# Minibinder variants against a bacterial thioredoxin-like fold domain-containing protein

Target sequence: MIIEIVGTPSPKTLLLEKTVEKALKKLKLECRIIKVNDAKIIKEYGIITLPALVIDDHIIFTGRIPMQKELLDILSGRKTAVHGWCCGGHDHDEEDDECCGGGCCK

Starting binder sequence: SFPPKEYIEDVKDFFEKKGKDDADTLEVLIDVIEDIQEMVKKEKDISDDEKKDSLKQLDELKDEIEKRYEEVLNN

Folding the sequences together gives this model.
Amino acid sequence: MIIEIVGTPSPKTLLLEKTVEKALKKLKLECRIIKVNDAKIIKEYGIITLPALVIDDHIIFTGRIPMQKELLDILSGRKTAVHGWCCGGHDHDEEDDECCGGGCCK
Amino acid sequence: SFPPKEYIEDVKDFFEKKGKDDADTLEVLIDVIEDIQEMVKKEKDISDDEKKDSLKQLDELKDEIEKRYEEVLNN
Repeated sequence: MIIEIVGTPSPKTLLLEKTVEKALKKLKLECRIIKVNDAKIIKEYGIITLPALVIDDHIIFTGRIPMQKELLDILSGRKTAVHGWCCGGHDHDEEDDECCGGGCCK
Repeated sequence: SFPPKEYIEDVKDFFEKKGKDDADTLEVLIDVIEDIQEMVKKEKDISDDEKKDSLKQLDELKDEIEKRYEEVLNN
């Protein structure tokens, strides 16, 4: 998982960066954080409102700094997908009867 | 260039608007202040007097936020 902090050097960009770092620490996630702070490179992203959070090339939000609860929810959804918990990995009504052999069904 | 006054004002605004009752936000703000202090120390385009003044303001703000953080934790 690659996290990009997109924004020119500014107070709001720094706040977003630290907010993300704290959330990753709480979830014990070791993710690559890339700071995209060159105005020419930011234009290539097509992002109009800064700062922005991009995860695995998907724009998650722009122009705001989320509270920790919101960011933890966003990151926990991606952490769950990475870990592949079979009992917890099928929240949708698609193929949820295929738990990993009954051992995870408590 | 790096404008310390703008950074200090935005931290104050975020503290007042979103941080006063949320321990996690207060921890973020303390980390942000420490980073701004390092940026001020490394900045070559501001005078020594401006550095001292900015660092003093950042220390005072950090102390205020730390006091509030302890209050939130102790309820």

All structures and binding changes described here are computed predictions, not measurements.

## The binder's second helix and the loop before it

When introduced together into the starting binder, which is the initial baseline, threonine 25 to isoleucine, valine 28 to histidine and valine 32 to leucine greatly impair predicted binding. In the baseline, Thr25 grazes the target's Met67, Val28 rests on the target's Lys18, Thr19 and Lys22, and Val32 on its Leu14, Leu15 and Lys18. The candidate cannot be placed reliably on the target. Larger side chains may crowd this helix face, but no single replacement can be blamed.

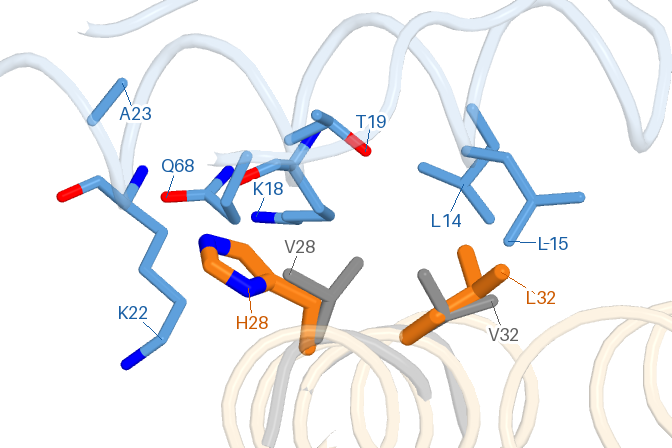
Valine 28 to histidine and valine 32 to leucine are overlaid on the baseline pose, with old side chains gray, new ones orange and target residues, including Leu15, Lys18 and Thr19, blue. Here and below, any dashes link polar atoms that lie close in one sampled model; a bond that most other predictions lack is treated as absent in the text.

As far as predicted binding goes, aspartate 22 to leucine is detrimental. Both side chains lie against the target's Met67, and the binder's Asp31 gains a salt bridge to the target's Lys22. Leucine would seem a natural partner for methionine, so the contacts leave the loss unexplained.

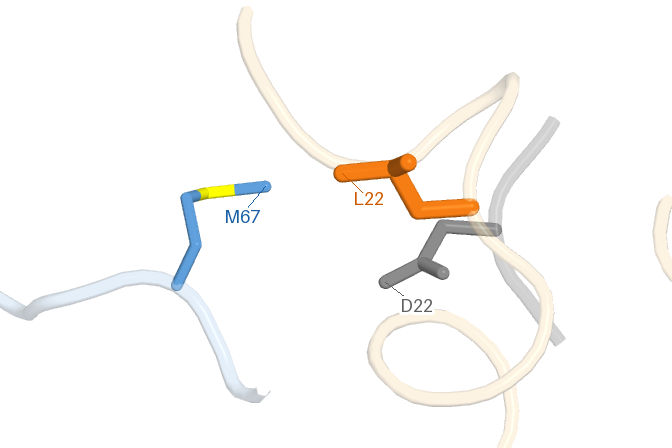
Aspartate 22 to leucine is shown beside the target's Met67.

The next candidate combines aspartate 22 to glutamate, threonine 25 to asparagine and leucine 29 to glutamate, and is predicted to bind more loosely than the baseline. Glu22 only brushes the target's Met67 and Lys69, while Asn25 settles against that methionine and Glu29 loses a marginal contact with the target's Leu15. The first helix gains some packing, but its Asp10 no longer pairs with the target's Lys12, which may contribute to the decline.

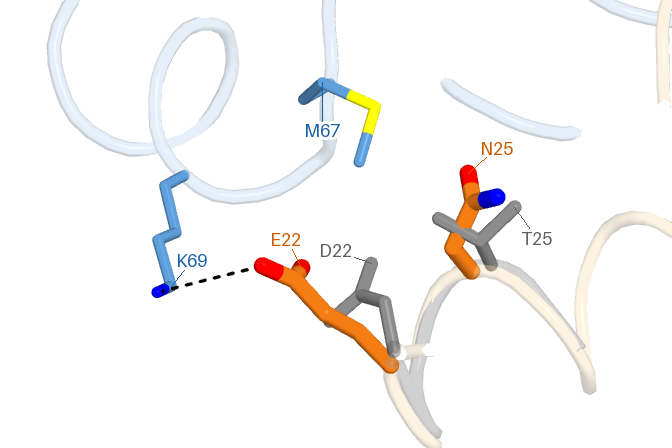
Aspartate 22 to glutamate and threonine 25 to asparagine are shown near the target's Met67 and Lys69.

## Aromatic and charged contacts across both helices

With tyrosine 7 changed to leucine, predicted affinity falls sharply. Tyr7, in the first helix, lies across the target's Ser10, Pro11 and Leu14 and forms a hydrogen bond to the backbone of that serine. Leucine offers neither a broad ring nor a hydroxyl, and the binder no longer has a dependable pose. The tyrosine therefore appears to be an anchor.

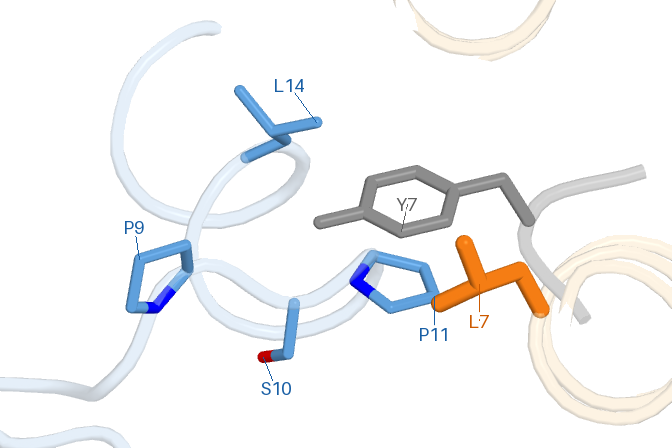
Tyrosine 7 to leucine is shown with the target's Ser10, Pro11 and Leu14.

Introduced at the start of the second helix, aspartate 24 to alanine impairs predicted binding. Alanine keeps the contact with the target's Gln68 but gives up the salt bridge to its Lys26. A new pairing between the binder's Asp31 and the target's Lys22 evidently fails to compensate, suggesting that negative charge is useful at position 24 itself.

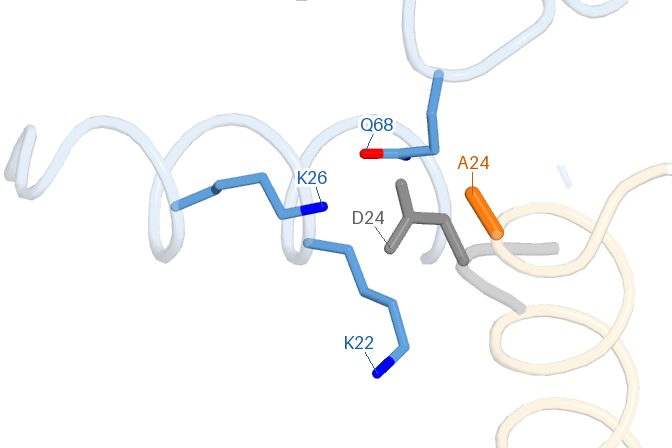
Aspartate 24 to alanine is shown with the target's Lys22, Lys26 and Gln68.

For modelled binding, the combination of aspartate 24 to serine, glutamate 27 to arginine and valine 32 to glutamine is strongly detrimental. It removes the acids that pair with the target's Lys26 and Lys22, puts a positive charge near the latter, and brings a polar amide to the target's leucines. No credible complex emerges, and any of these changes could contribute.

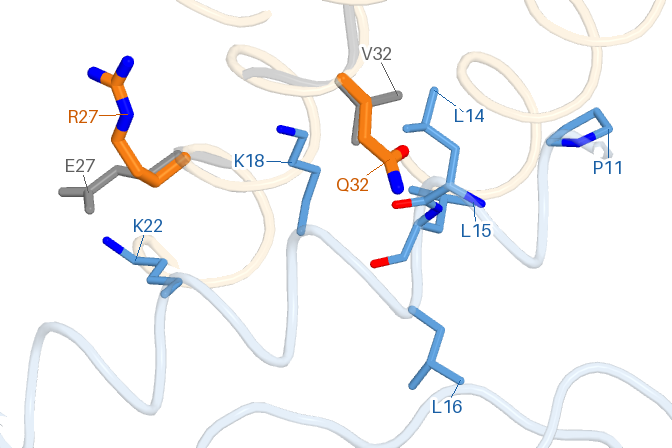
Valine 32 to glutamine and glutamate 27 to arginine are overlaid on the baseline pose near the target's Leu14, Leu15, Lys18 and Lys22.

Phenylalanine 14 to tryptophan and valine 28 to tryptophan are evaluated together, and the result is predicted to bind far more loosely than the baseline. Phe14 ordinarily nestles against the target's Leu15 and Ile65, while Val28 sits directly against the target's helix. The candidate's placement is uncertain, plausibly because one or both sites lack room for an indole ring.

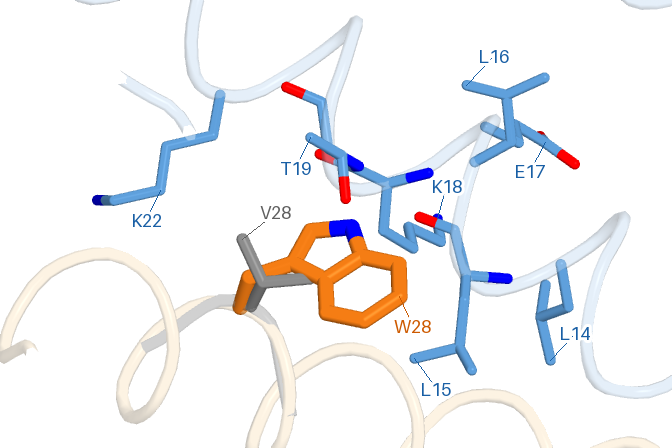
Valine 28 to tryptophan is overlaid on the baseline pose beside the target's Lys18, Thr19 and Lys22.

Where tyrosine 7 to valine accompanies phenylalanine 14 to valine, computed affinity drops steeply. Two rings that cover the target's Pro11, Leu14, Leu15 and Ile65 give way to short, branched side chains, and no reliable pose remains. Given the earlier leucine result, losing Tyr7 could be explanation enough.

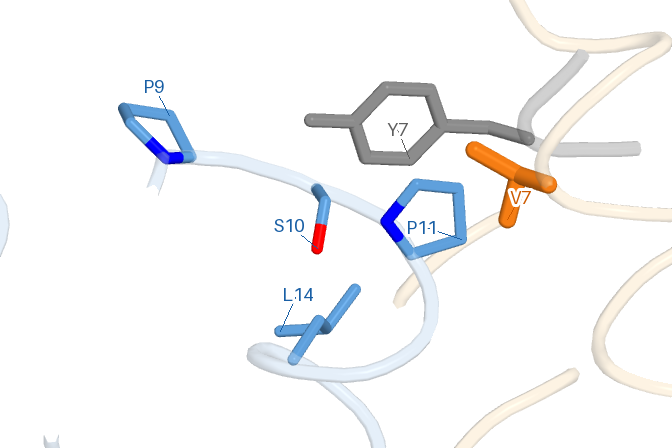
Tyrosine 7 to valine is shown with the target's Ser10, Pro11 and Leu14.

When introduced as a pair, lysine 18 to leucine and glutamate 27 to glutamine weaken predicted binding. The binder's Leu18 retains the lysine's contact with the target's Met67, but Gln27 exchanges a salt bridge to the target's Lys22 for a hydrogen bond. The binder's Asp10 also loses its salt bridge, and its Asp22 and Asp35 lose packing. Weaker charge pairing is a likely factor, although the two replacements cannot be separated.

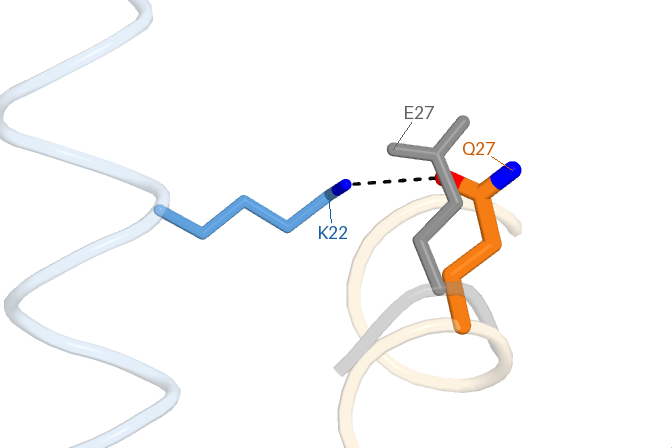
Glutamate 27 to glutamine is shown beside the target's Lys22.

As far as predicted binding goes, leucine 29 to isoleucine with valine 32 to proline is highly detrimental, and the complex becomes ill-defined. Leu29 lies at the fringe of the target's Leu15, whereas Val32 is central. Proline lacks the backbone NH that a helix needs, making distortion of the second helix the likelier cause.

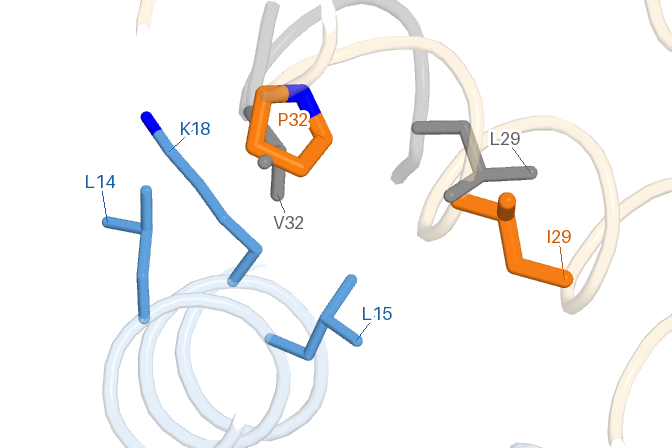
Valine 32 to proline and leucine 29 to isoleucine are shown near the target's Leu14, Leu15 and Lys18.

## Around the target's Lys22 and Leu15

Glutamate 27 to aspartate gives a candidate predicted to bind about as tightly as the baseline. The shorter acid packs less against the target's Lys22 but keeps the salt bridge, and the binder's Asp31 adds another, while its Tyr7 loses the backbone hydrogen bond. Charge seems to matter more than length here. The baseline retains Glu27.

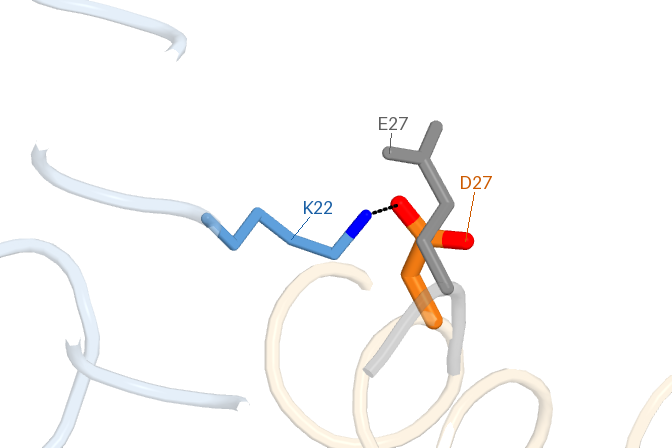
Glutamate 27 to aspartate is shown beside the target's Lys22.

Where valine 32 to glutamine is made alone, predicted affinity plunges and no trustworthy pose is found. This replacement is thus sufficient for a loss like that of the earlier triple candidate containing it. Glutamine is probably too long, too polar or both for the space against the target's Leu14 and Leu15.

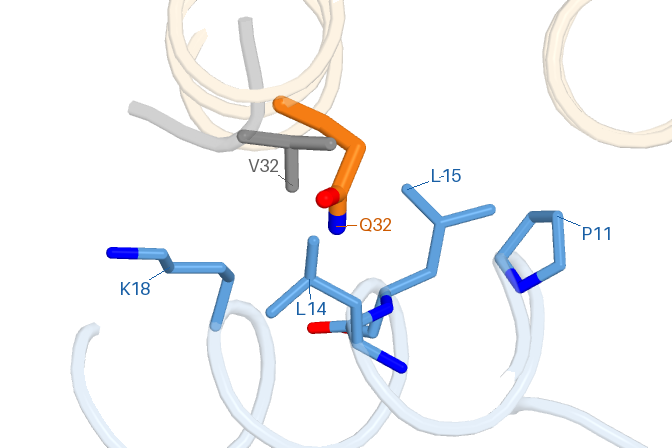
Valine 32 to glutamine is shown with the target's Leu14, Leu15 and Lys18.

Introduced together, phenylalanine 14 to tyrosine and glycine 19 to alanine have no appreciable effect on predicted binding. Tyr14 stays on the target's Leu15 but loses contact with its Ile65, and position 19 makes no lasting contact with either side chain. The added hydroxyl appears tolerated, but neither replacement is carried forward from this candidate.

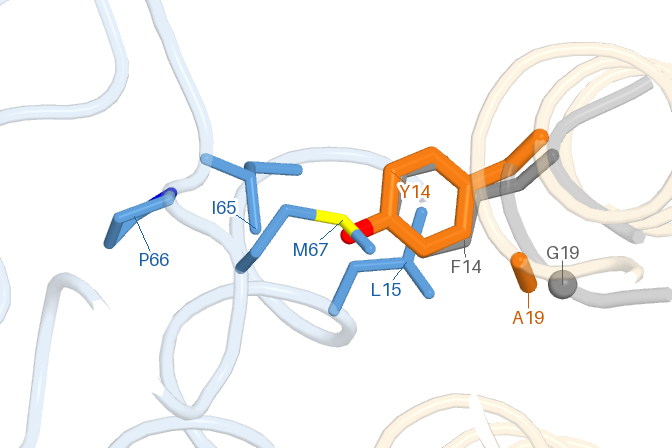
Phenylalanine 14 to tyrosine and glycine 19 to alanine are shown near the target's Leu15, Ile65 and Met67.

For computed binding, combining glutamate 6 to aspartate, aspartate 22 to phenylalanine and aspartate 31 to glutamate is detrimental. Position 6 still only skims the target's Pro11, Phe22 keeps the contact with the target's Met67, and Glu31 reaches the target's Lys22 to form a salt bridge. These contacts do not account for the loss. Every candidate that replaces Asp22 fares worse, however, hinting that it helps shape the binder's loop.

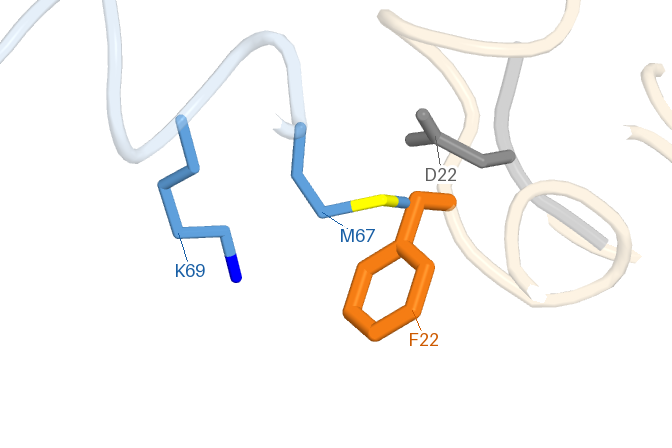
Aspartate 22 to phenylalanine is shown with the target's Met67 and Lys69.

## The binder's first helix and amino terminus

Glutamate 6 to valine is evaluated with aspartate 10 to glutamate, and the resulting binder is predicted to be tighter than the baseline. Val6 rests against the target's Pro11, which the glutamate hardly reached. Glu10 preserves both the contact with that proline and the salt bridge to the target's Lys12, and now also lies along the lysine's side chain. Either addition to the nonpolar contact could explain the gain, and both replacements enter the baseline.

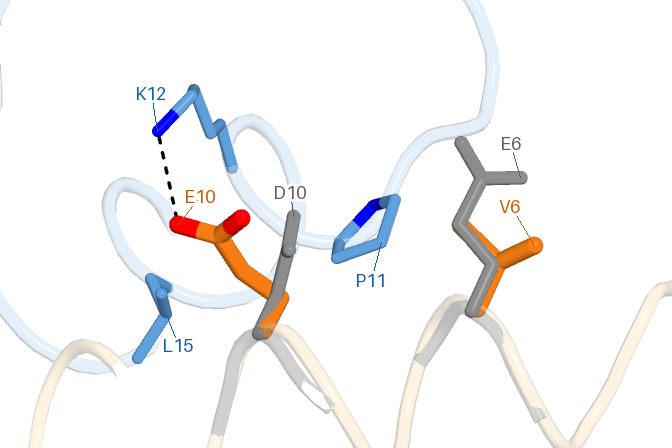
Aspartate 10 to glutamate and glutamate 6 to valine are shown with the target's Pro11 and Lys12.

With phenylalanine 2 to proline, phenylalanine 14 to tyrosine and leucine 29 to isoleucine added, predicted affinity climbs. Pro2 meets the target's Ser10, where Phe2 had no stable contact. Tyr14 holds the target's Leu15 and Ile65, while Ile29 withdraws from the interface and Tyr7's hydrogen bond is absent. The proline contact is a plausible but untested source of the gain. All three replacements are carried forward.

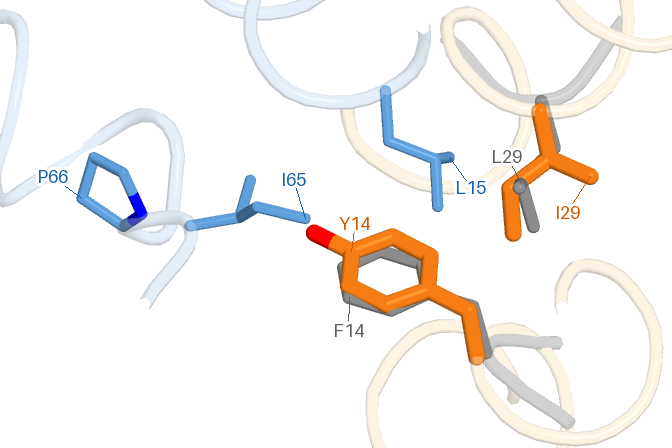
Phenylalanine 14 to tyrosine and leucine 29 to isoleucine are shown near the target's Leu15 and Ile65.

## The middle of the binder's second helix

When introduced into this baseline, valine 28 to lysine severely impairs predicted binding, leaving no convincing pose. It puts a long, positive side chain where valine fits among the target's Lys18, Thr19 and Lys22. Repulsion may contribute, but limited space would also explain the poor results of the histidine and tryptophan candidates.

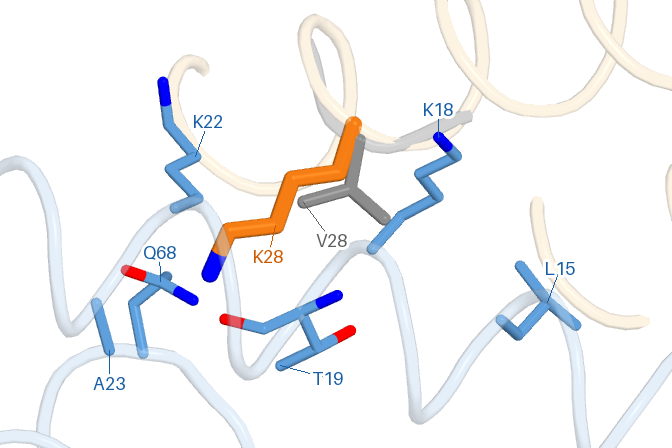
Valine 28 to lysine is overlaid on the baseline pose among the target's Lys18, Thr19 and Lys22.

As far as predicted binding goes, valine 32 to alanine is beneficial. Alanine touches only the target's Leu14, giving up valine's contacts with its Leu15 and Lys18. However, the binder's Ile36 regains contact with that same Leu14, and its Asp24 gains a salt bridge to the target's Lys22. A smaller side chain may let the helix seat more closely, consistent with the losses seen for leucine and glutamine. Ala32 joins the baseline.

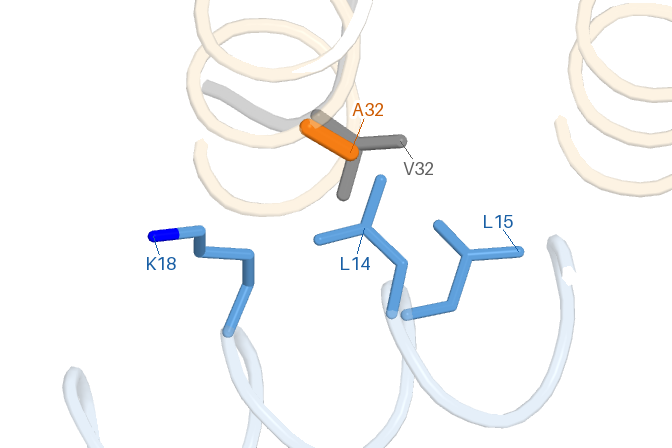
Valine 32 to alanine is shown with the target's Leu14, Leu15 and Lys18.

Glutamate 27 to aspartate, paired with lysine 67 to arginine, yields a binder predicted to be about as tight as the baseline. Asp27 maintains the salt bridge to the target's Lys22, and the binder's Asp31 takes over from Asp24 as that lysine's other partner. The binder's position 67, in the third helix, makes no persistent target contact. Neither replacement is retained.

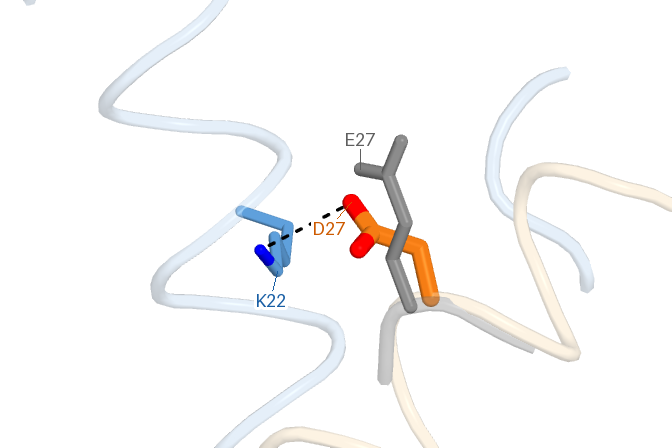
Glutamate 27 to aspartate is shown with the target's Lys22.

## The interface as a whole

The best design carries Pro2, Val6, Glu10, Tyr14, Ile29 and Ala32. It is predicted to bind far better than the starting binder, through a confidently modelled interface that again includes Tyr7's hydrogen bond.

Final binder sequence: SPPPKVYIEEVKDYFEKKGKDDADTLEVIIDAIEDIQEMVKKEKDISDDEKKDSLKQLDELKDEIEKRYEEVLNN

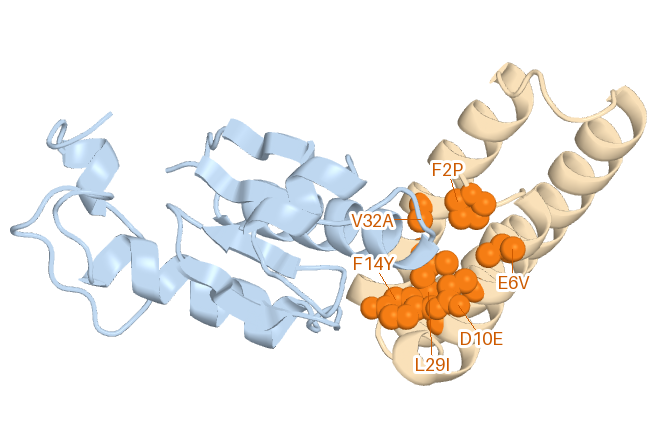
The final complex is shown with the target pale blue, the binder pale orange and side chains that differ from the start as orange spheres.

The predictions favor a binder that covers the target's Pro11, Leu14, Leu15 and Ile65 with tyrosine at position 7 and phenylalanine or tyrosine at 14, supported by Ile36. Positions 28 and 32 appear to need small nonpolar side chains, valine and alanine being the best tried. Acids at binder positions 10, 24, 27 and 35 complement the target's Lys12, Lys26, Lys22 and Lys18, respectively, with either acid serving at 27. Pro2 and Val6 extend the contact, though each is favored only as part of a combination.

The predictions argue against aliphatic substitutes for Tyr7, bulky or positive residues at 28, long, polar or helix-breaking residues at 32, neutralizing the acids that face the target's lysines, and replacing the loop's Asp22.